# Nanobody variants against a Listeria chagasin domain protein

The target was a proteinase inhibitor I42 chagasin domain-containing protein from Listeria, possibly a single domain of it.

Target sequence: MSSKTVNNISVNPIKDNFFLQTDQGVTISFSNREKFNIDPKLRVEKYNSNTKKWVPVKGLIDDESGLIAGGNEKTTYYFKYWFSGIGTYRIYFEFWNSSTRKKASSLTTSTFFIK

Starting nanobody (VHH): EVQLVESGGGLVQAGGSLRLSCAASGSFFLSNQLRWYRQAPGKQRELVASISDDDDTNYVDSVKGRFTISRDNAENTLYLQMNSLKPEDTAVYYCWDRGYGRPGSGYWGQGTQVTVSS

Predicted starting complex, target first:
């Protein structure tokens, strides 16, 4: 399981493979080691093996949730609403400081699969 | 869709306790990320506590050890037990349900007022 960290924020899919028959969605584990609350925005990207390019499923979207300063959270992004079926994916996150309303950092998750 | 109704607010003396409830209408489950927010007059709404799908909890530092978030999936109800209340806890408290995680959406209750007198 590969962890991605930028500054004091880390983001992990909880596993490499998510299954349509047994899972409800992609569960992401967050760790916010900053001293301020974070408002995440995200863009789910699907790999197109024919073009060898990552293609947004939707544009950048405000998750309308926060990550508590110093907290750990898990968030499930349900298959029906966030993804476009079986495939290879990654998620680009922007982390915005809730107090200053400025972007603090961004990162892209490791690759994961919906099967 | 889910409709949320908060209850349990009121006036309490400092050091007292209150238990807030957030009921989901119909038979919908609060099955995703659930949270309590609060908003004091003239301030921005702030995240207070959260509970995840696997019942992991998080709290802002100012309420750790005093507040407990919990849920009862059989009753479709989210709770916030507030102990050792302080005047600075005075706010309108809102529950929030991420629902099925639809892009750009979430469900808010209308809020319940908590007033802590010194």
């Amino acid at each position: 399981m590969s962890s991605k960290t930028v500054n004091n924020i880390s983001v992990n899919p909880i596993k490499d493979n998510f299954f349509l028959q047994t899972d409800q969605g992609v569960t992401i584990s967050f760790s916010n080691r900053e001293k301020f609350n974070i408002d995440p925005k995200l863009r789910v990207e699907k790999y197109n093996s024919n073009t060898k390019k990552w293609v947004p499923v939707k544009g950048l979207i405000d998750d309308e949730s926060g990550l508590i300063a110093g907290g750990n959270e898990k968030t499930t992004y349900y298959f029906k609403y966030w993804f476009s079926g079986i495939g290879t994916y990654r998620i680009y996150f922007e982390f915005w400081n809730s107090s200053t309303r400025k972007k603090a950092s961004s990162l892209t998750t490791s690759t994961f699969f919906i099967k | 869709e889910v409709q949320l109704v908060e209850s349990g607010g009121g006036l309490v003396q400092a050091g007292g306790s209150l238990r807030l409830s957030c009921a989901a209408s119909g038979s919908f489950f609060l099955s995703n990320q659930l949270r309590w927010y609060r908003q004091a007059p003239g301030k921005q709404r702030e995240l207070v506590a959260s509970i995840s799908d696997d019942d992991d909890t998080n709290y802002v530092d100012s309420v750790k050890g005093r507040f407990t978030i919990s849920r009862d999936n059989a009753e479709n109800t989210l709770y916030l037990q507030m102990n050792s209340l302080k005047p600075e806890d005075t706010a309108v408290y809102y529950c929030w349900d991420r629902g099925y995680g639809r892009p750009g959406s979430g469900y808010w209750g209308q809020g319940t007022q908590v007033t802590v007198s010194s």

The site centered on a target loop including Ile61, Glu64, Ser65 and Ile68, a largely polar strand from Gly71 to Tyr78, and the helical aromatics Tyr81 and Trp82. Residues were numbered sequentially along each chain, not by an antibody scheme. All structures and binding effects came from evaluating computed interfaces, not from measurement. Each variant was compared with the baseline, the best design up to that point.

1. Binder Asn58 to Gln, in CDR2, gave a predicted loss. The replacement kept the amide and lengthened its reach, but neither this variant nor the starting design could be placed reliably on the target, so no contact explained the result.

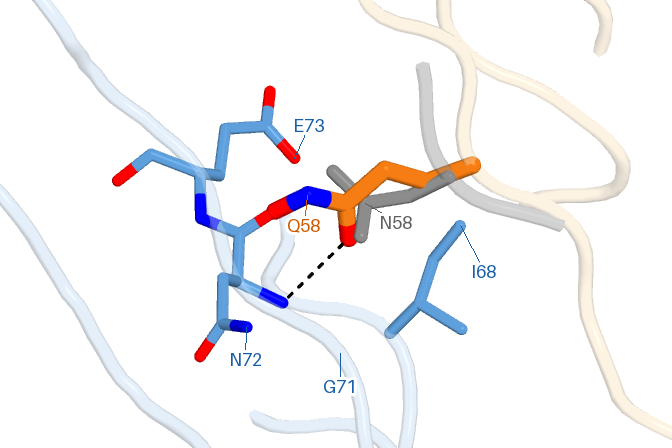
Binder Asn58 to Gln near target Ile68, Asn72 and Glu73, with the old side chain gray, the new one orange and target residues blue. In every panel, a dashed line is a polar contact in that particular model; the text counts only contacts that most of the models share.

2. Binder Pro103 to Leu, in CDR3, was expected to hurt. Leucine kept the position hydrophobic while releasing proline's restraint on the backbone. The binding mode remained uncertain.

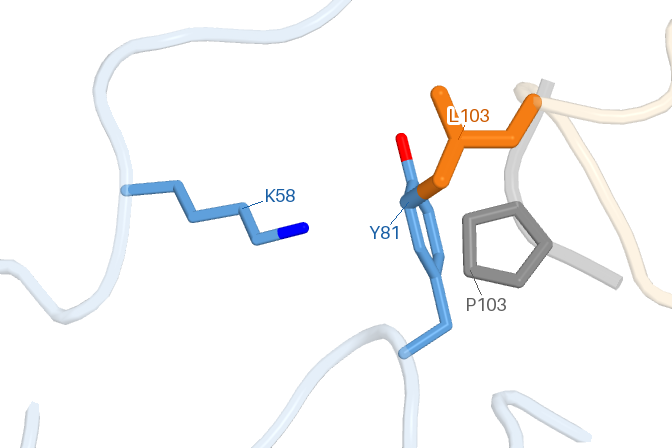
Binder Pro103 to Leu with target Lys58 and Tyr81, the old binder overlaid on the new pose.

3. With binder Pro103 to Arg, predicted affinity was lower. A long, positively charged side chain took the place of the compact ring, and again no dependable interface emerged.

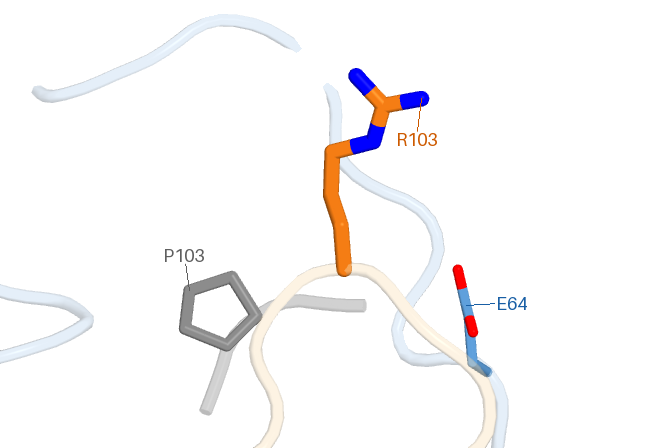
Binder Pro103 to Arg with target Glu64, the old binder overlaid on the new pose.

4. Binder Ser52 to Glu and Asp54 to Ala in CDR2, together with Arg98 to Gly in CDR3, were predicted to be deleterious. They moved a negative charge and removed a positive one, but their effects could not be separated, and the pose stayed unsettled.

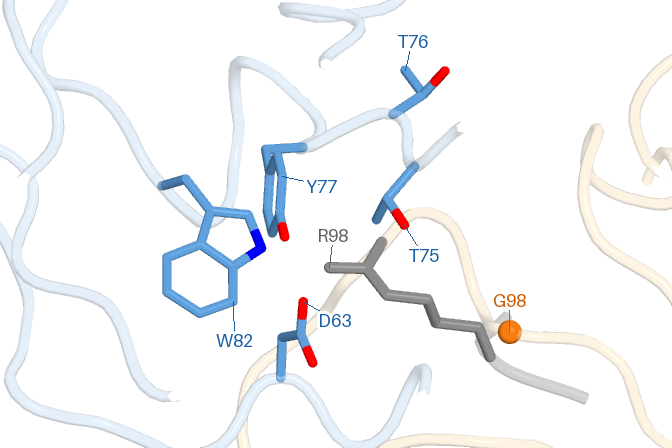
Binder Arg98 to Gly with target Asp63, Thr76 and Trp82.

5. Binder Asn58 to Tyr made the design less likely to bind, by the model. Exchanging the small amide for an aromatic ring produced no trustworthy contacts to interpret.

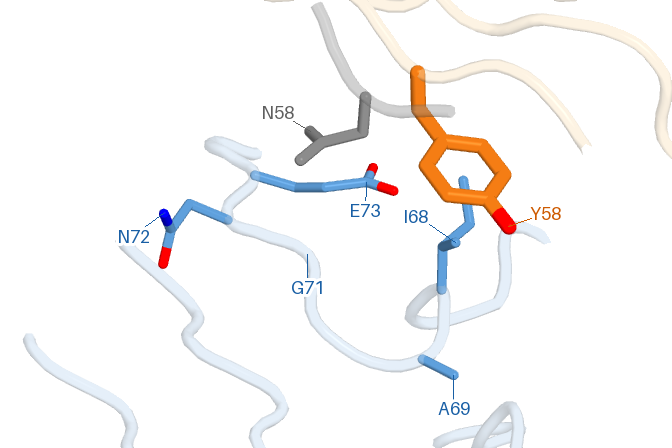
Binder Asn58 to Tyr with target Ile68, Ala69 and Asn72.

6. A predicted loss followed binder Pro103 to Ile, and the placement was still unresolved. Leucine, arginine and isoleucine had all fared worse than proline, suggesting that its compactness or backbone restraint suited this loop.

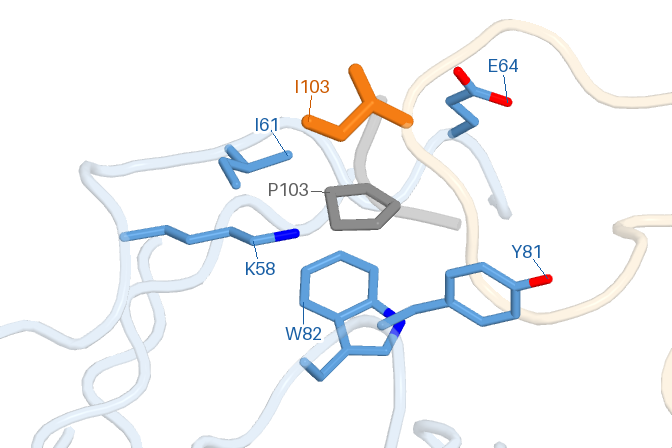
Binder Pro103 to Ile with target Ile61, Tyr81 and Trp82.

7. Binder Gly101 to Ser, in CDR3, was expected to hurt. The loop may have needed glycine's flexibility or small size, though there was no reliable complex in which to check this.

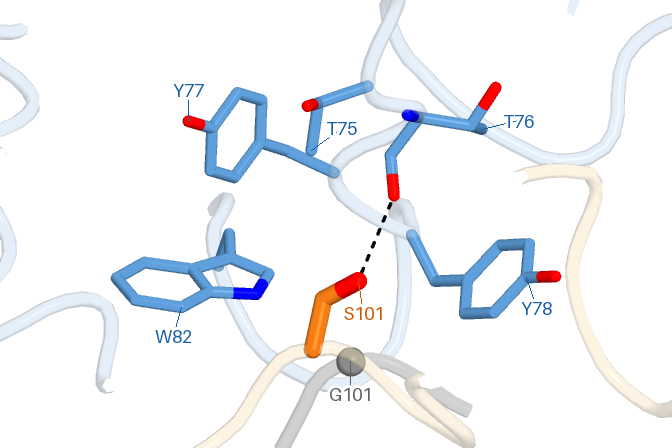
Binder Gly101 to Ser with target Thr76, Tyr78 and Trp82.

8. Binder Arg98 to Asn, made alone, lowered predicted affinity. The side chain became shorter and neutral, and the uncertain pose left open which difference mattered.

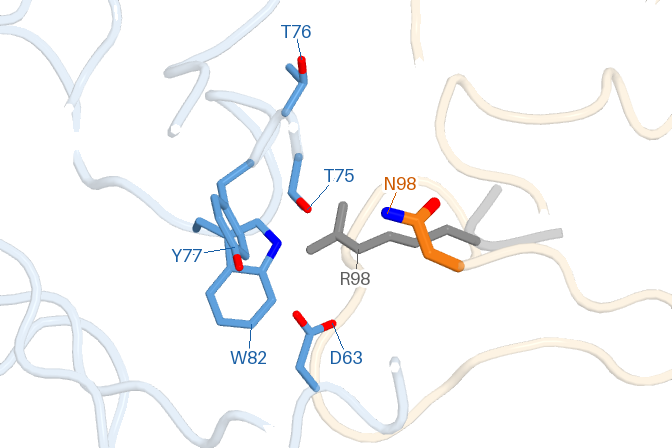
Binder Arg98 to Asn with target Asp63, Thr76 and Trp82.

9. Binder Asn58 to Lys was predicted to be deleterious, again without a defined interface. Glutamine, tyrosine and lysine are all larger than asparagine, so size was one possible reason. The starting design remained the baseline.

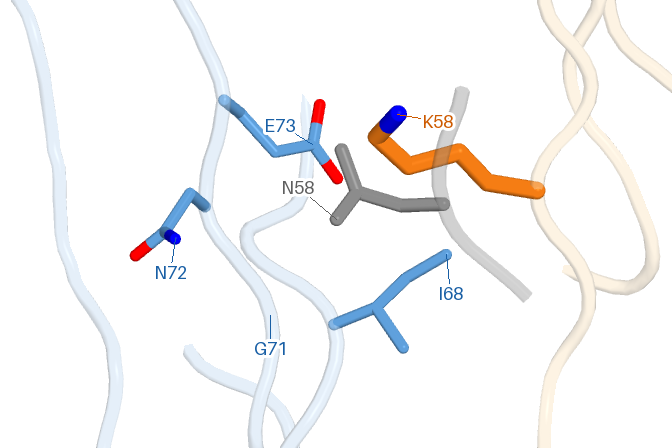
Binder Asn58 to Lys with target Ile68, Asn72 and Glu73.

10. Binder Asn32 to Asp, in CDR1, gave a predicted gain. The nanobody now took a defined position, in which Asp32 only grazed target Tyr78. The replacement added negative charge with little change in shape, but so slight a contact did not explain the improvement. This variant became the baseline.

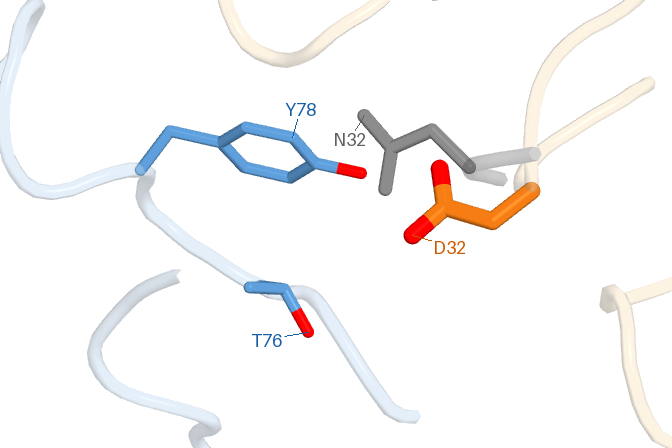
Binder Asn32 to Asp with target Thr76 and Tyr78.

11. With binder Gly104 to Tyr, in CDR3, predicted affinity was much lower. Glycine had lain lightly against target Ile61, Asp62 and Glu64, whereas the tyrosine variant had no reliable placement. A bulky ring probably did not fit beside this target loop, and Gly104 was kept.

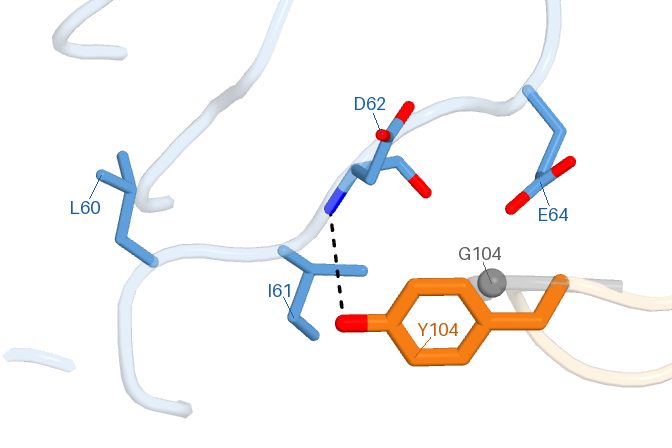
Binder Gly104 to Tyr with target Ile61, Asp62 and Glu64.

12. Binder Ser52 to Asn was expected to help. Serine had made no consistent target contact, while asparagine hydrogen-bonded to target Glu73, plausibly because its longer side chain brought a donor within reach of the carboxylate. Binder Arg98 lost its hydrogen bond to the backbone of target Thr76. Asn52 joined Asp32 in the baseline.

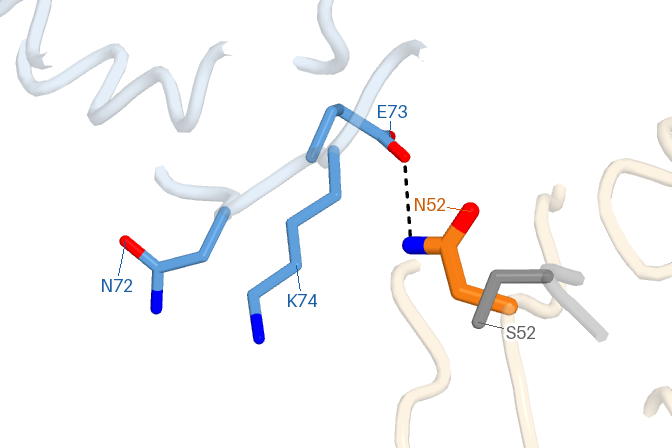
Binder Ser52 to Asn with target Asn72, Glu73 and Lys74.

13. Binder Ser31 to Gly in CDR1, with Tyr100 to Ser and Arg102 to Ala in CDR3, produced a large predicted gain. Position 31 had no lasting target contact before or after. Tyr100 had rested against target Tyr78, whereas Ser100 lay against target Tyr81, and Ala102 kept the contact that arginine had made with Tyr81. Binder Asp32 gained a hydrogen bond to target Tyr78. Binder Arg98 recovered its bond to the target Thr76 backbone but lost a salt bridge with target Asp63, and binder Ser50 and Asn58 lost hydrogen bonds to target Glu73. Smaller side chains may have let CDR3 settle against the aromatic patch, although no single replacement could be credited. All three were carried forward.

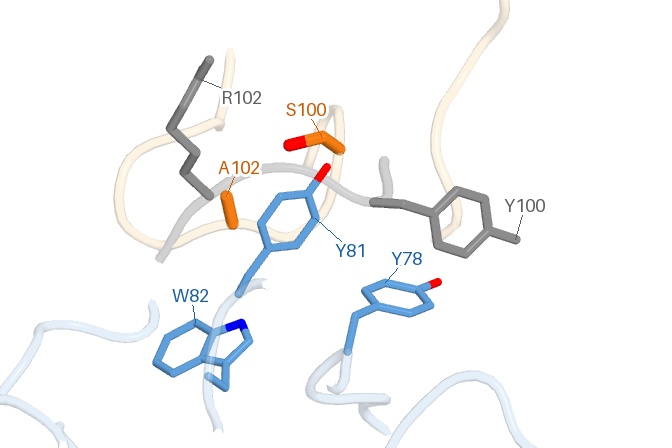
Binder Arg102 to Ala and Tyr100 to Ser with target Tyr78, Tyr81 and Trp82.

14. Binder Gly104 to Asn was predicted to be neutral. A faint contact with target Glu64 gave way to an equally faint one with Asp62, and binder Arg35 lost its hydrogen bond to target Ser65. The position apparently had room for a modest side chain, unlike tyrosine, but drew no benefit from it. The baseline was unchanged.

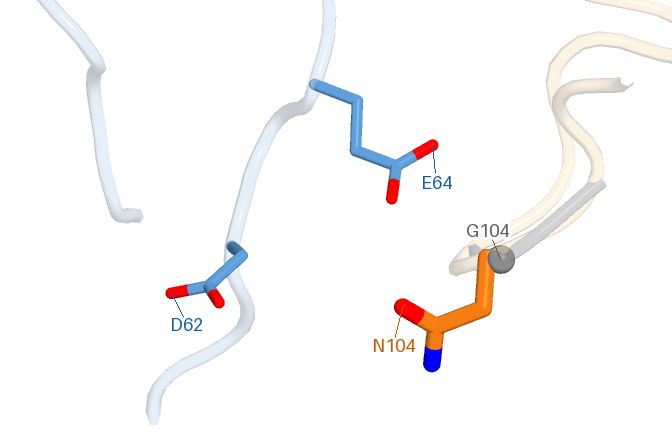
Binder Gly104 to Asn with target Asp62 and Glu64.

15. Binder Arg35 to His, in CDR1, left predicted affinity about the same. Arginine had formed a salt bridge with target Glu73 and hydrogen bonds to target Ser65 and the Gly66 backbone, while histidine simply leaned on Ser65. The contacts did not explain why losing those bonds cost so little. Arg35 stayed in the baseline.

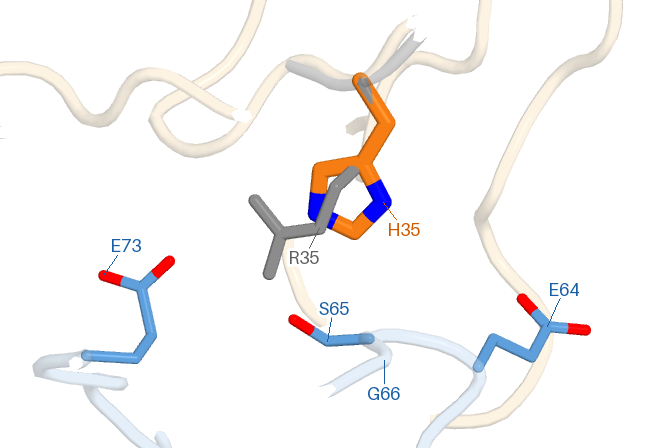
Binder Arg35 to His with target Ser65, Gly66 and Glu73.

16. Binder Ala102 to Val made the design far less likely to bind, by the model. Both side chains sat against target Tyr81, but CDR1 contacts shifted. Binder Asp32 traded its hydrogen bond to target Tyr78 for bonds to the side chain and backbone of Thr76. Binder Gln33 and Arg35 lost their hydrogen bonds to target Ser65, with Arg35 now packing against it. Valine's branching next to the backbone may have nudged the nanobody out of register, since size alone was a doubtful explanation where arginine had once fitted. Ala102 was kept.

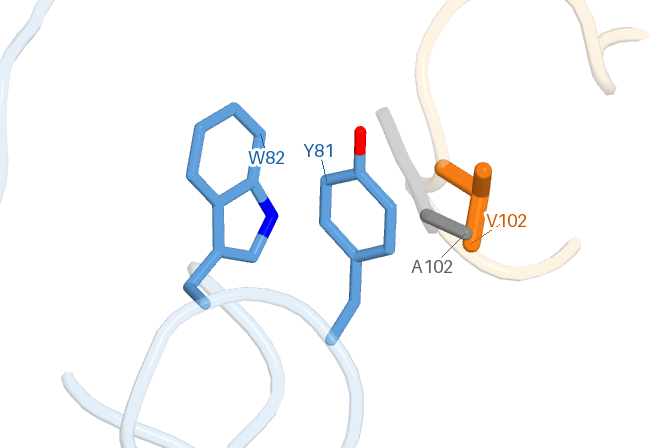
Binder Ala102 to Val with target Tyr81 and Trp82.

17. Binder Asn58 to Leu, Ala102 to Pro and Gly104 to Glu together brought a large predicted loss. In the baseline, Asn58 had packed against target Ile68 and Gly71 and hydrogen-bonded to the Asn72 backbone, Ala102 had met target Tyr81, and Gly104 had brushed target Glu64. The variant could no longer be placed with confidence. The missing amide, a stiffened CDR3 or repulsion from the acidic target loop could each have contributed. None of the replacements was kept.

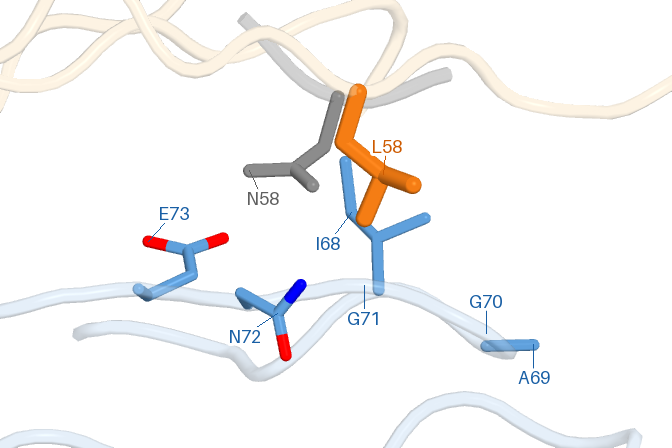
Binder Asn58 to Leu with target Ile68, Gly71 and Asn72.

The best design overall was variant 13, carrying Ser31 to Gly, Asn32 to Asp, Ser52 to Asn, Tyr100 to Ser and Arg102 to Ala. Its predicted affinity was far higher than that of the start, and its interface was modelled with confidence.

Final nanobody: EVQLVESGGGLVQAGGSLRLSCAASGSFFLGDQLRWYRQAPGKQRELVASINDDDDTNYVDSVKGRFTISRDNAENTLYLQMNSLKPEDTAVYYCWDRGSGAPGSGYWGQGTQVTVSS

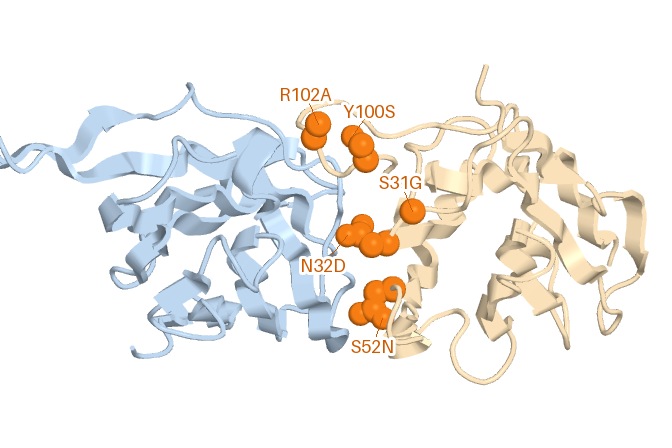
The final complex, with the target pale blue, the binder pale orange and side chains that differ from the start as orange spheres.

Against this target, the predictions favored a CDR3 of small residues over the aromatic patch. Binder Ser100 and Ala102 lay on target Tyr81, the binder Gly101 backbone hydrogen-bonded to target Trp82, and binder Pro103 packed against target Ile61 and Trp82. Nearby, binder Trp96 covered target Glu64 and Ser65, the binder Gly106 backbone bonded to Glu64, and the long binder Arg98 reached the target Thr76 backbone.

Along the strand and adjoining loop, the predictions favored polar partners. Binder Asp32 bonded to target Tyr78, binder Gln33 to target Ser65, Glu73, Thr75 and the Lys74 backbone, and binder Asn58 to the target Asn72 backbone. Binder Asn52 was beneficial when introduced, though its bond to target Glu73 was not among the final contacts, and binder position 35 accepted arginine or histidine. The binder framework also took part, with Gln44 bonding to target Arg101 and the Ser99 backbone, and Leu47 resting on target Gly66 and Ile68.

In the binder, the predictions argued against valine at 102 and tyrosine at 104. With less certainty, because those comparisons lacked a reliable pose, they also favored keeping Asn58, Arg98, Gly101 and Pro103 over the replacements tried.